Mutating a minibinder against a Fusarium PH domain-containing protein

A phenylalanine on a loop, flanked by glutamates, marked one end of a largely helical, acidic site on the target, a PH domain-containing protein from Fusarium. All structures and binding effects described here were predicted by computation, and none was measured in a laboratory.

The target sequence, possibly a single domain of the protein, was: MDTTEPTQVEQSSEVSSWLEFLNERIEEERDELFSESPSYEIVRDLLVASEDDDTAISQAVTKFYDLYRAEADKRVKWEDHGAGEYLNTIAIIAFDVAPKLWYTSWRHQRIAEFLIAIKNGAAAKYHEEDPRFVWIGWGIEAAASECWNAGHVDHYTAKNSEGHEDTWAGEWFSTSALISKLFQGGCLEDDGHHWIAHDLERAFEGKTSGDVKTDAGRQAQVLAALNHILLAGELFVEGAKNPLPKWKFQMNATKWKLWASKIKEVAETVDENARWELKERAQKAFEKMVGLYPEAFSSDENTGE

The starting minibinder, of 65 residues, was: MHYIYVRRLSPLKRALLTLWLIENGRDPSGLTDDSVVELDDEAYEDYKEFKRKNKHPVRRIMAAQ

The predicted pose of the binder on its target:
């Protein structure tokens, strides 16, 4: 059962929902003195562009910079500290639309790549053209933090979603996957290790309710954590190899090994027909963790003390 | 539980958090860039709606300063 069927279902539902959302916000904001409609339009145009439009991302990044340039003299003085408020606005829009896209969709990937490209395109070129444009990392990090907090609510998700598992779980998958993609792209370097580690601890070390074999909320919690490994493991593993003592959630080789062990247990326990390809994704995440940090699985080298 | 990291808030968002805390009988005077505000699920949903309803009025007030 290794197919792309979720992509087809996702495309049919996503096109209607995300486009309607963006158009509604564009109209709602249109007449505000500090209208955010142009930012919503940038994201809408990005997602309307066909899948094989190789210029869609660069055009959106250029529109973002052009918007900054055109509006900078109109902004209130407290917004003059670089590009931070503009980055926060566009990132919030991206995180608001992400739950309307399945996490494996090309539009989800395109949103992530757009935000990463703003970071990559914002530095010397834009600053040289307009010295007021300074990359302010907290703009995107603040959006991610807010949405991580909103989606991290396992209790809330399970309580409010009985009978609509693909909908509420898919919203968290898409939110958490965007966080993973942005972290892997270097946009969340300050706190991304922290949030990913927290999700892994909740999934594999916490007092969690529900049987992973059958409980949709438990399965969604686990899958979101697996996706962090699958999407961001390359950067995330560096936190386990080189732990920072100041982080609230401790990462090290012992934790890496423990999480991998629990993930393997999920892969061995869960049925092949479990929701969202959970068994297959757990197996892939386990294999990736061993491949990324084989030293963590040697007792002589990774005692953690 | 939801965590709001004050150092990650734009000036607009910090103003909205400050006003929301006051509206809910909580003292914002101790907030620093290192503060983390904890909200339960019900409070967080109320806070999100508060932000949506008040972002433009607050922007206009801040612009007047």
């Amino acid at each position: 059962m290794d197919t792309t069927e979720p992509t087809q279902v996702e495309q049919s539902s996503e096109v209607s929902s995300w486009l309607e959302f963006l158009n509604e916000r564009i109209e709602e904001e249109r007449d505000e003195l500090f209208s955010e409609s142009p930012s919503y339009e940038i994201v809408r145009d990005l997602l309307v562009a066909s899948e094989d439009d190789d210029t869609a991302i660069s055009q959106a990044v250029t529109k973002f910079y052009d918007l900054y340039r055109a509006e900078a003299d109109k902004r209130v003085k407290w917004e003059d500290h670089g590009a931070g408020e503009y980055l926060n606005t566009i990132a919030i829009i991206a995180f608001d639309v992400a739950p309307k896209l399945w996490y494996t969709s090309w539009r989800h990937q395109r949103i992530a790549e757009f935000l990463i490209a703003i970071k990559n395109g914002a530095a010397a070129k834009y600053h040289e053209e307009d010295p007021r444009f300074v990359w302010i990392g907290w703009g995107i990090e603040a959006a991610a933090s807010e949405c991580w907090n909103a989606g991290h609510v396992d209790h809330y998700t399970a309580k409010n979603s009985e009978g609509h598992e693909d909908t509420w779980a898919g919203e968290w998958f898409s939110t958490s996957a965007l966080i993973s993609k942005l972290f892997q792209g270097g946009c969340l370097e300050d706190d991304g290790h922290h949030w990913i580690a927290h999700d892994l601890e909740r999934a594999f070390e916490g007092k969690t309710s529900g049987d992973v074999k059958t409980d949709a909320g438990r399965q969604a919690q686990v899958l979101a954590a697996l996706n962090h490994i699958l999407l961001a493991g390359e950067l995330f593993v560096e936190g386990a190899k080189n732990p920072l003592p100041k982080w609230k959630f401790q990462m090290n080789a012992t934790k890496w090994k423990l999480w991998a062990s629990k993930i393997k247990e999920v892969a061995e326990t869960v049925d092949e027909n479990a929701r969202w390809e959970l068994k297959e994704r757990a197996q892939k995440a386990f294999e990736k963790m061993v491949g990324l940090y084989p030293e963590a699985f040697s007792s002589d080298e990774n005692t953690g003390e | 539980m939801h965590y709001i990291y004050v150092r990650r808030l734009s000036p607009l968002k910090r103003a909205l958090l400050t006003l929301w805390l006051i509206e809910n009988g909580r003292d914002p005077s101790g907030l620093t860039d290192d503060s983390v505000v904890e909200l339960d699920d019900e409070a967080y949903e109320d806070y999100k709606e508060f932000k949506r309803k008040n972002k433009h009025p607050v922007r206009r007030i801040m612009a007047a300063q």

The binder's first strand lay against target N149, and the following loop reached target W138, E141 and D191. Its first helix began near target W78, while its second ran from target E146 to the phenylalanine, F34. Each design introduced mutations into the parent, the best binder up to that point.

1. M62S lowered computed binding. In the parent, this methionine near the end of the second helix rested against target W78. Serine is short and polar, so it probably could not cover the indole ring in the same way, although the mutant could not be placed reliably on the target. M62 was kept.

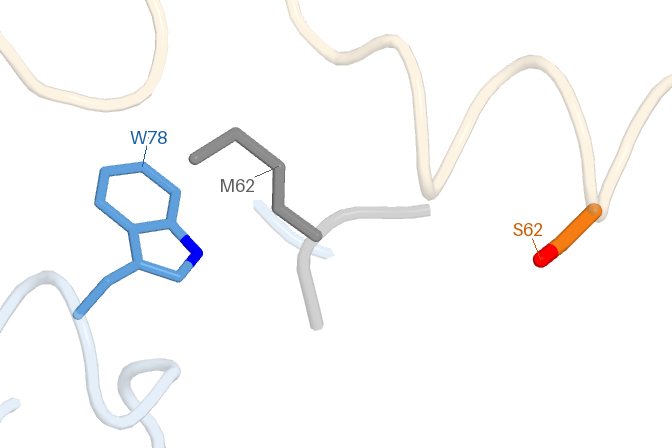
M62S beside target W78, with the mutant laid onto the parent's pose, the old side chain in gray, the new one in orange and the target residue in blue. Throughout, dashed lines are the polar contacts of just the one model drawn; the text follows the consensus of the predictions, so the two can differ.

2. Y5P/K55R/A63E was predicted to destabilize the complex. Y5, in the strand, had only grazed the target. On the second helix, K55 had formed salt bridges with target E29 and E36, and A63 had touched target F34 and V76. A glutamate may have suited those nonpolar neighbours poorly, but no dependable pose emerged and no single mutation could be blamed. The set was dropped.

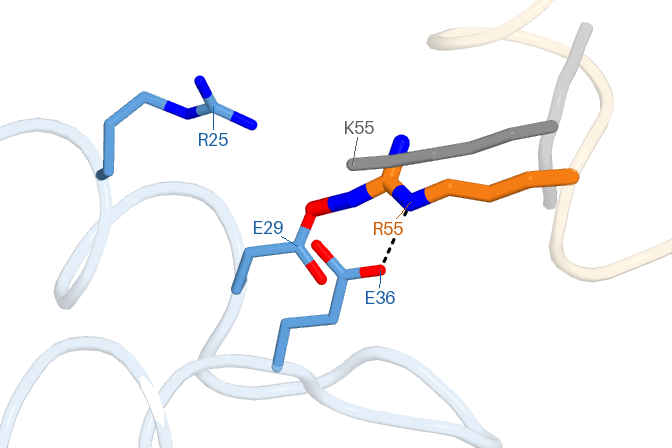
K55R with target R25, E29 and E36.

3. L9M left computed binding essentially unchanged. The loop leucine had only brushed target W138, and methionine made no lasting contact, consistent with a position that contributed little to the interface. New packing by binder R8 and K55 brought no clear benefit, and L9 stayed.

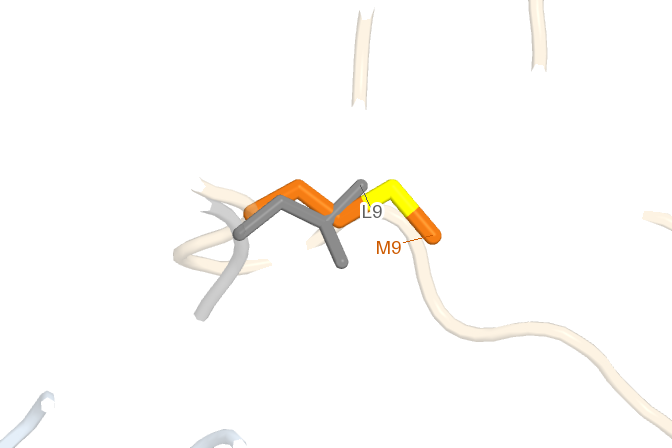
L9M, with no target residue near enough to be drawn.

4. With K51A, computed binding went down. The lysine, on the second helix, had paired with target E146. Alanine has neither the charge nor the reach for that salt bridge, which was the likely cause, though the mutant's placement was uncertain. The parent was retained.

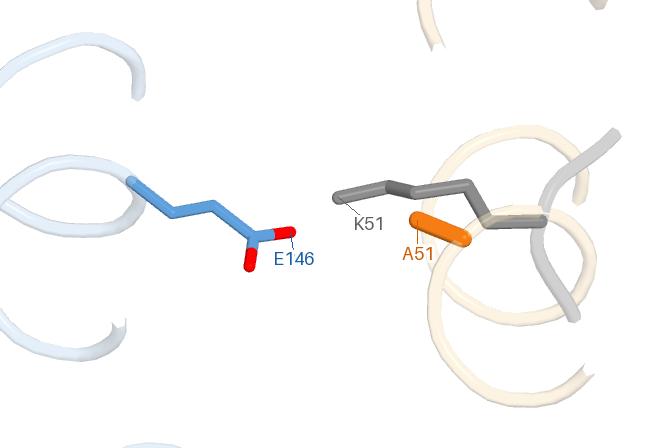
K51A with target E146.

5. L12R was predicted to make the complex less stable. L12, early in the first helix, had packed against target W78, and the arginine mutant had no well-defined pose. Positive charge was apparently not useful everywhere on this acidic site, and a compact nonpolar side chain may have fitted better here. Leucine remained.

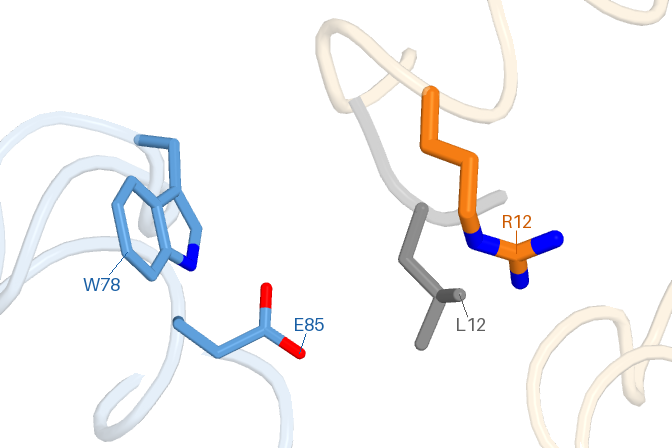
L12R with target W78 and E85.

6. R8E sent computed binding sharply down. The loop arginine had lain against target E141 and A142 and formed salt bridges with E141 and D191. Reversing its charge probably replaced attraction with repulsion, although there was no trustworthy model of the mutant complex to confirm it. The mutation was discarded.

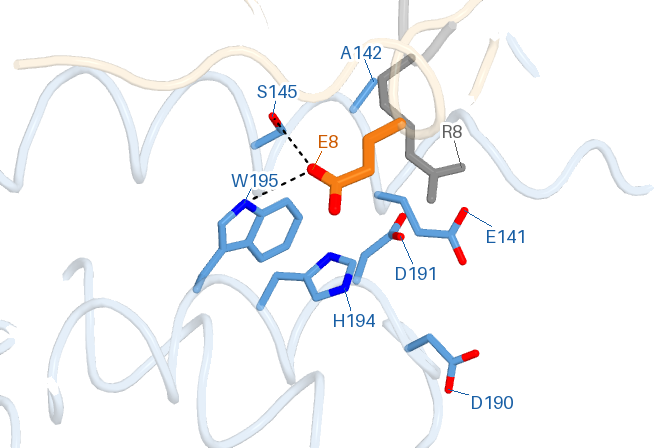
R8E among target residues including E141, A142, D190 and D191.

7. R8L raised computed binding and gave a new parent. Leucine surrendered the salt bridges but preserved the packing on target E141 and A142. Elsewhere, binder K55 and R59 gained packing on target E36, and binder R60 on target F34, while binder L12 and A63 lost target W78 and V76, respectively. Position 8 thus did not need a positive charge, which suggested that R8E had suffered mainly from adding a negative one.

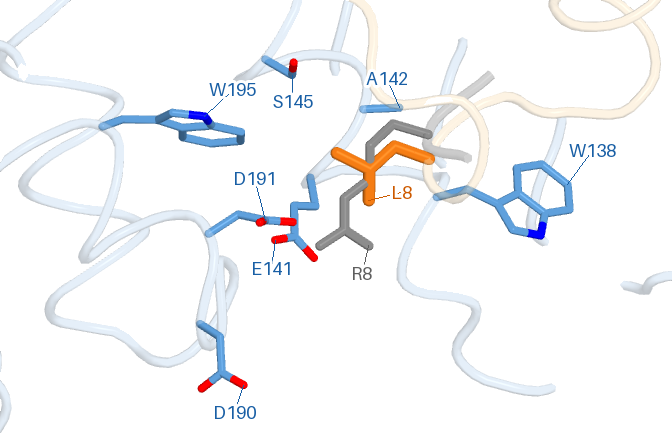
R8L among target residues including W138, E141, A142 and D191.

8. Y3E/K48R/R60E was predicted to stabilize the complex, and all three mutations were carried forward. Position 3 kept its hydrogen bond to target N149, made through the binder's backbone. Neither residue at position 48 held a steady contact. E60 still packed on target L33 and F34, but a salt bridge with target E32 gave way to an approach of like charges. These contacts did not explain the gain, although a new salt bridge from binder R59 to target E85 may have contributed.

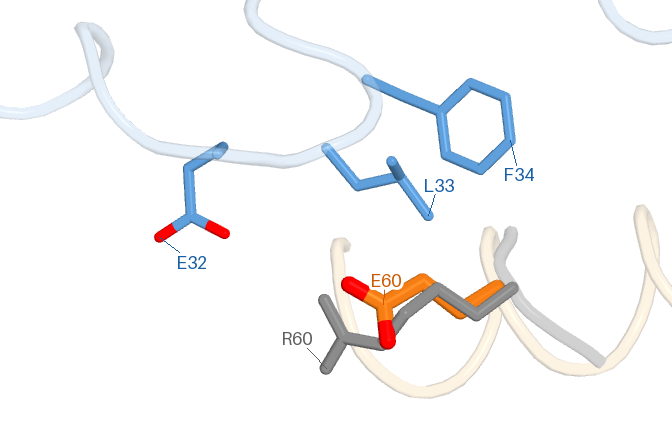
R60E with target E32, L33 and F34.

9. Computed binding went up with K13H, which joined the parent. The lysine, in the first helix, had hydrogen-bonded to target N88 and paired with target E146, whereas the shorter histidine only skimmed target N88 and I92. Binder R48 now formed a salt bridge with E146, so the benefit may have come indirectly, from making that glutamate available to the second helix.

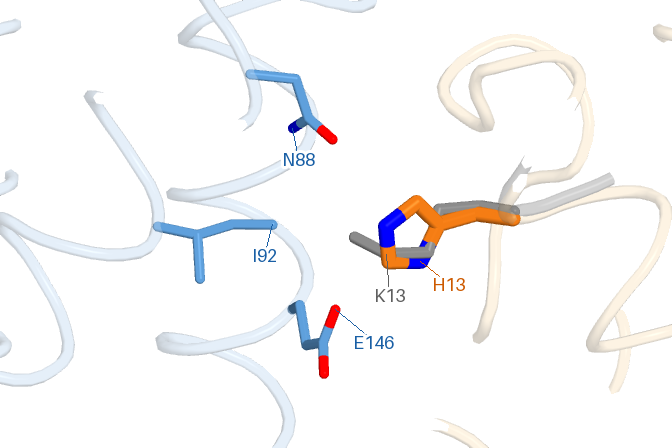
K13H with target N88, I92 and E146.

10. Y5P/S10V/D41H increased computed binding and was adopted. In the loop, serine had touched target W138, and valine packed against both W138 and N88. P5 remained marginal to the interface, H41 had no persistent partner, and binder L8 lost its packing on target A142. Valine's larger nonpolar surface was a plausible source of the gain, but it was not tested alone. Y5P, also present in design 2, was evidently tolerable in this background.

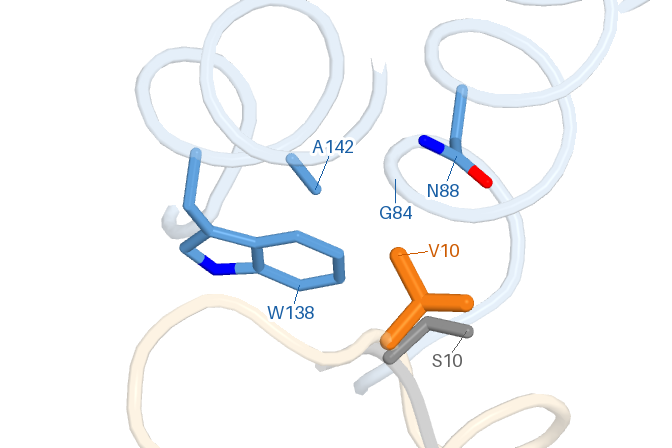
S10V with target G84, N88, W138 and A142.

11. L8K was predicted to destabilize the complex. Leucine by now made only light contacts, while lysine formed salt bridges with target E141 and D191. However, binder R7 lost its own bridge to D191, and binder P11 came away from target W138. Since leucine had also outperformed arginine, ion pairs here may not have repaid the cost of stripping water from a charged group. L8 was kept.

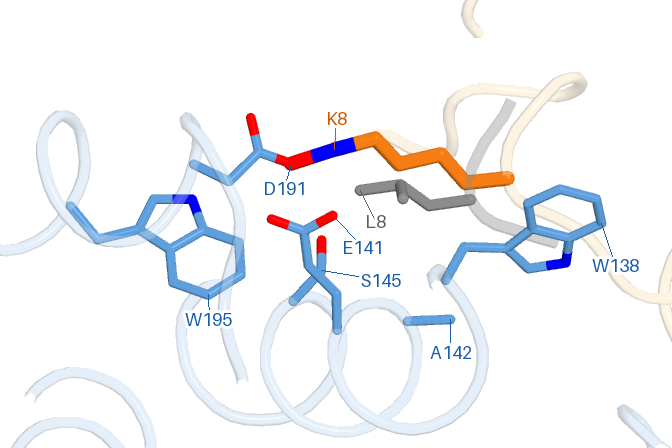
L8K among target residues including W138, E141 and D191.

12. R59L caused a large fall in computed binding. From the second helix, arginine had packed on target F34 and bridged target E36 and E85. Leucine instead lay against target W78 and E85 and could pair with neither carboxylate. The loss of that charged link between separate target helices probably explained the fall, which a new backbone hydrogen bond from binder M1 to target H155 did not offset. The parent stood.

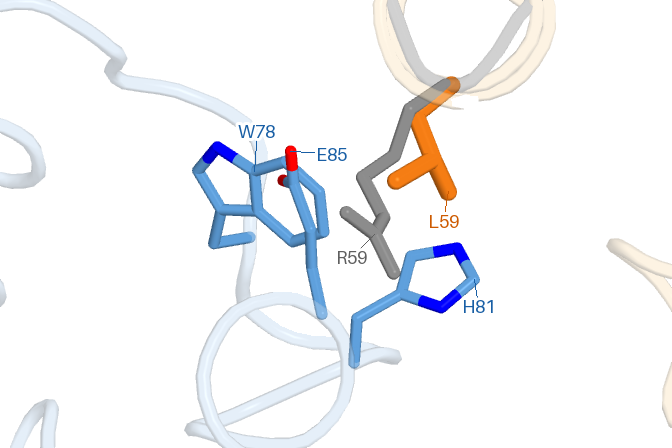
R59L with target W78, H81 and E85, the parent binder laid onto the new pose.

13. T18D/D46A/A63Y was predicted to stabilize the complex and became the parent. Positions 18 and 46 had no stable contact with the target before or after. Alanine at 63 had reached only target F34, but tyrosine also packed on target R75, H81 and E85 and hydrogen-bonded to E85. A ring bearing a hydroxyl seemed well matched to this mixed surface, although the accompanying mutations could have contributed. Binder V10, H13 and H41 also gained contacts with target G84, N88 and H155, respectively.

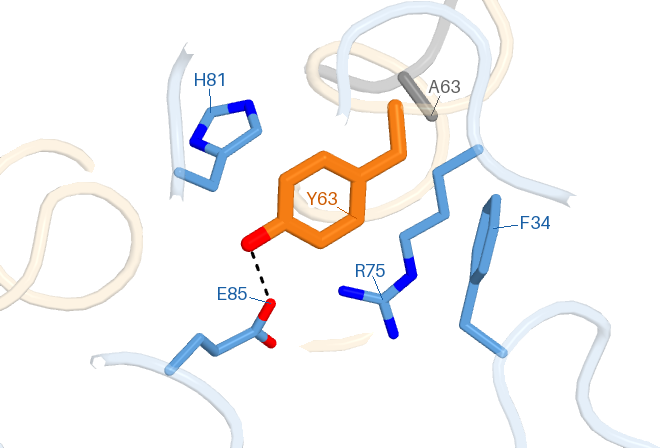
A63Y with target F34, R75, H81 and E85.

14. With L8V/R59W/Y63D, computed binding dropped steeply, and the set was rejected. In the parent, L8 had packed on target D191, R59 had bridged target E36 and E85, and Y63 had filled the space between target F34 and E85. No reliable pose was obtained, but tryptophan could not have kept the salt bridges, and aspartate would have replaced a ring with negative charge near E85. The result agreed with R59L without isolating any one mutation.

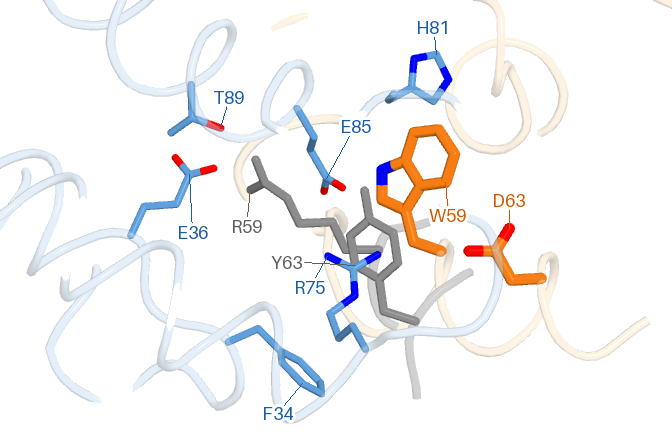
R59W/Y63D with target F34, E36, R75, H81, E85 and T89.

Design 13 was the best overall, with a confidently modelled interface and computed binding far above that of the starting binder. It carried Y3E/Y5P/R8L/S10V/K13H/T18D/D41H/D46A/K48R/R60E/A63Y.

Its sequence was: MHEIPVRLLVPLHRALLDLWLIENGRDPSGLTDDSVVELDHEAYEAYREFKRKNKHPVREIMYAQ

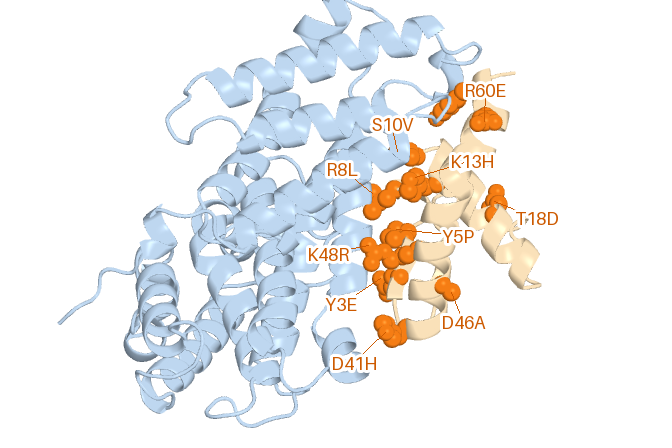
The whole final complex, with the target in pale blue, the binder in pale orange and the side chains that differ from the start as orange spheres.

The predictions favored a binder whose second helix presented long, basic side chains to the target's glutamates: R59 to E36 and E85, K51 and R48 to E146, and K55 to E29 and E36. Single mutations supported K51 and, most strongly, R59. The best design also surrounded target F34 with binder residues 59, 60, 63 and 64, including a tyrosine at 63. Toward the other end, the binder's strand hydrogen-bonded to target N149, its R7 paired with target D191, and its nonpolar V10 and P11 covered target W138. Leucine was preferred at binder positions 8 and 12, histidine at 13 and methionine at 62. The changes predicted to be worth avoiding were removal of the positive charge at 51 or 59, serine at 62, arginine at 12, and a charge at position 8, above all a negative one.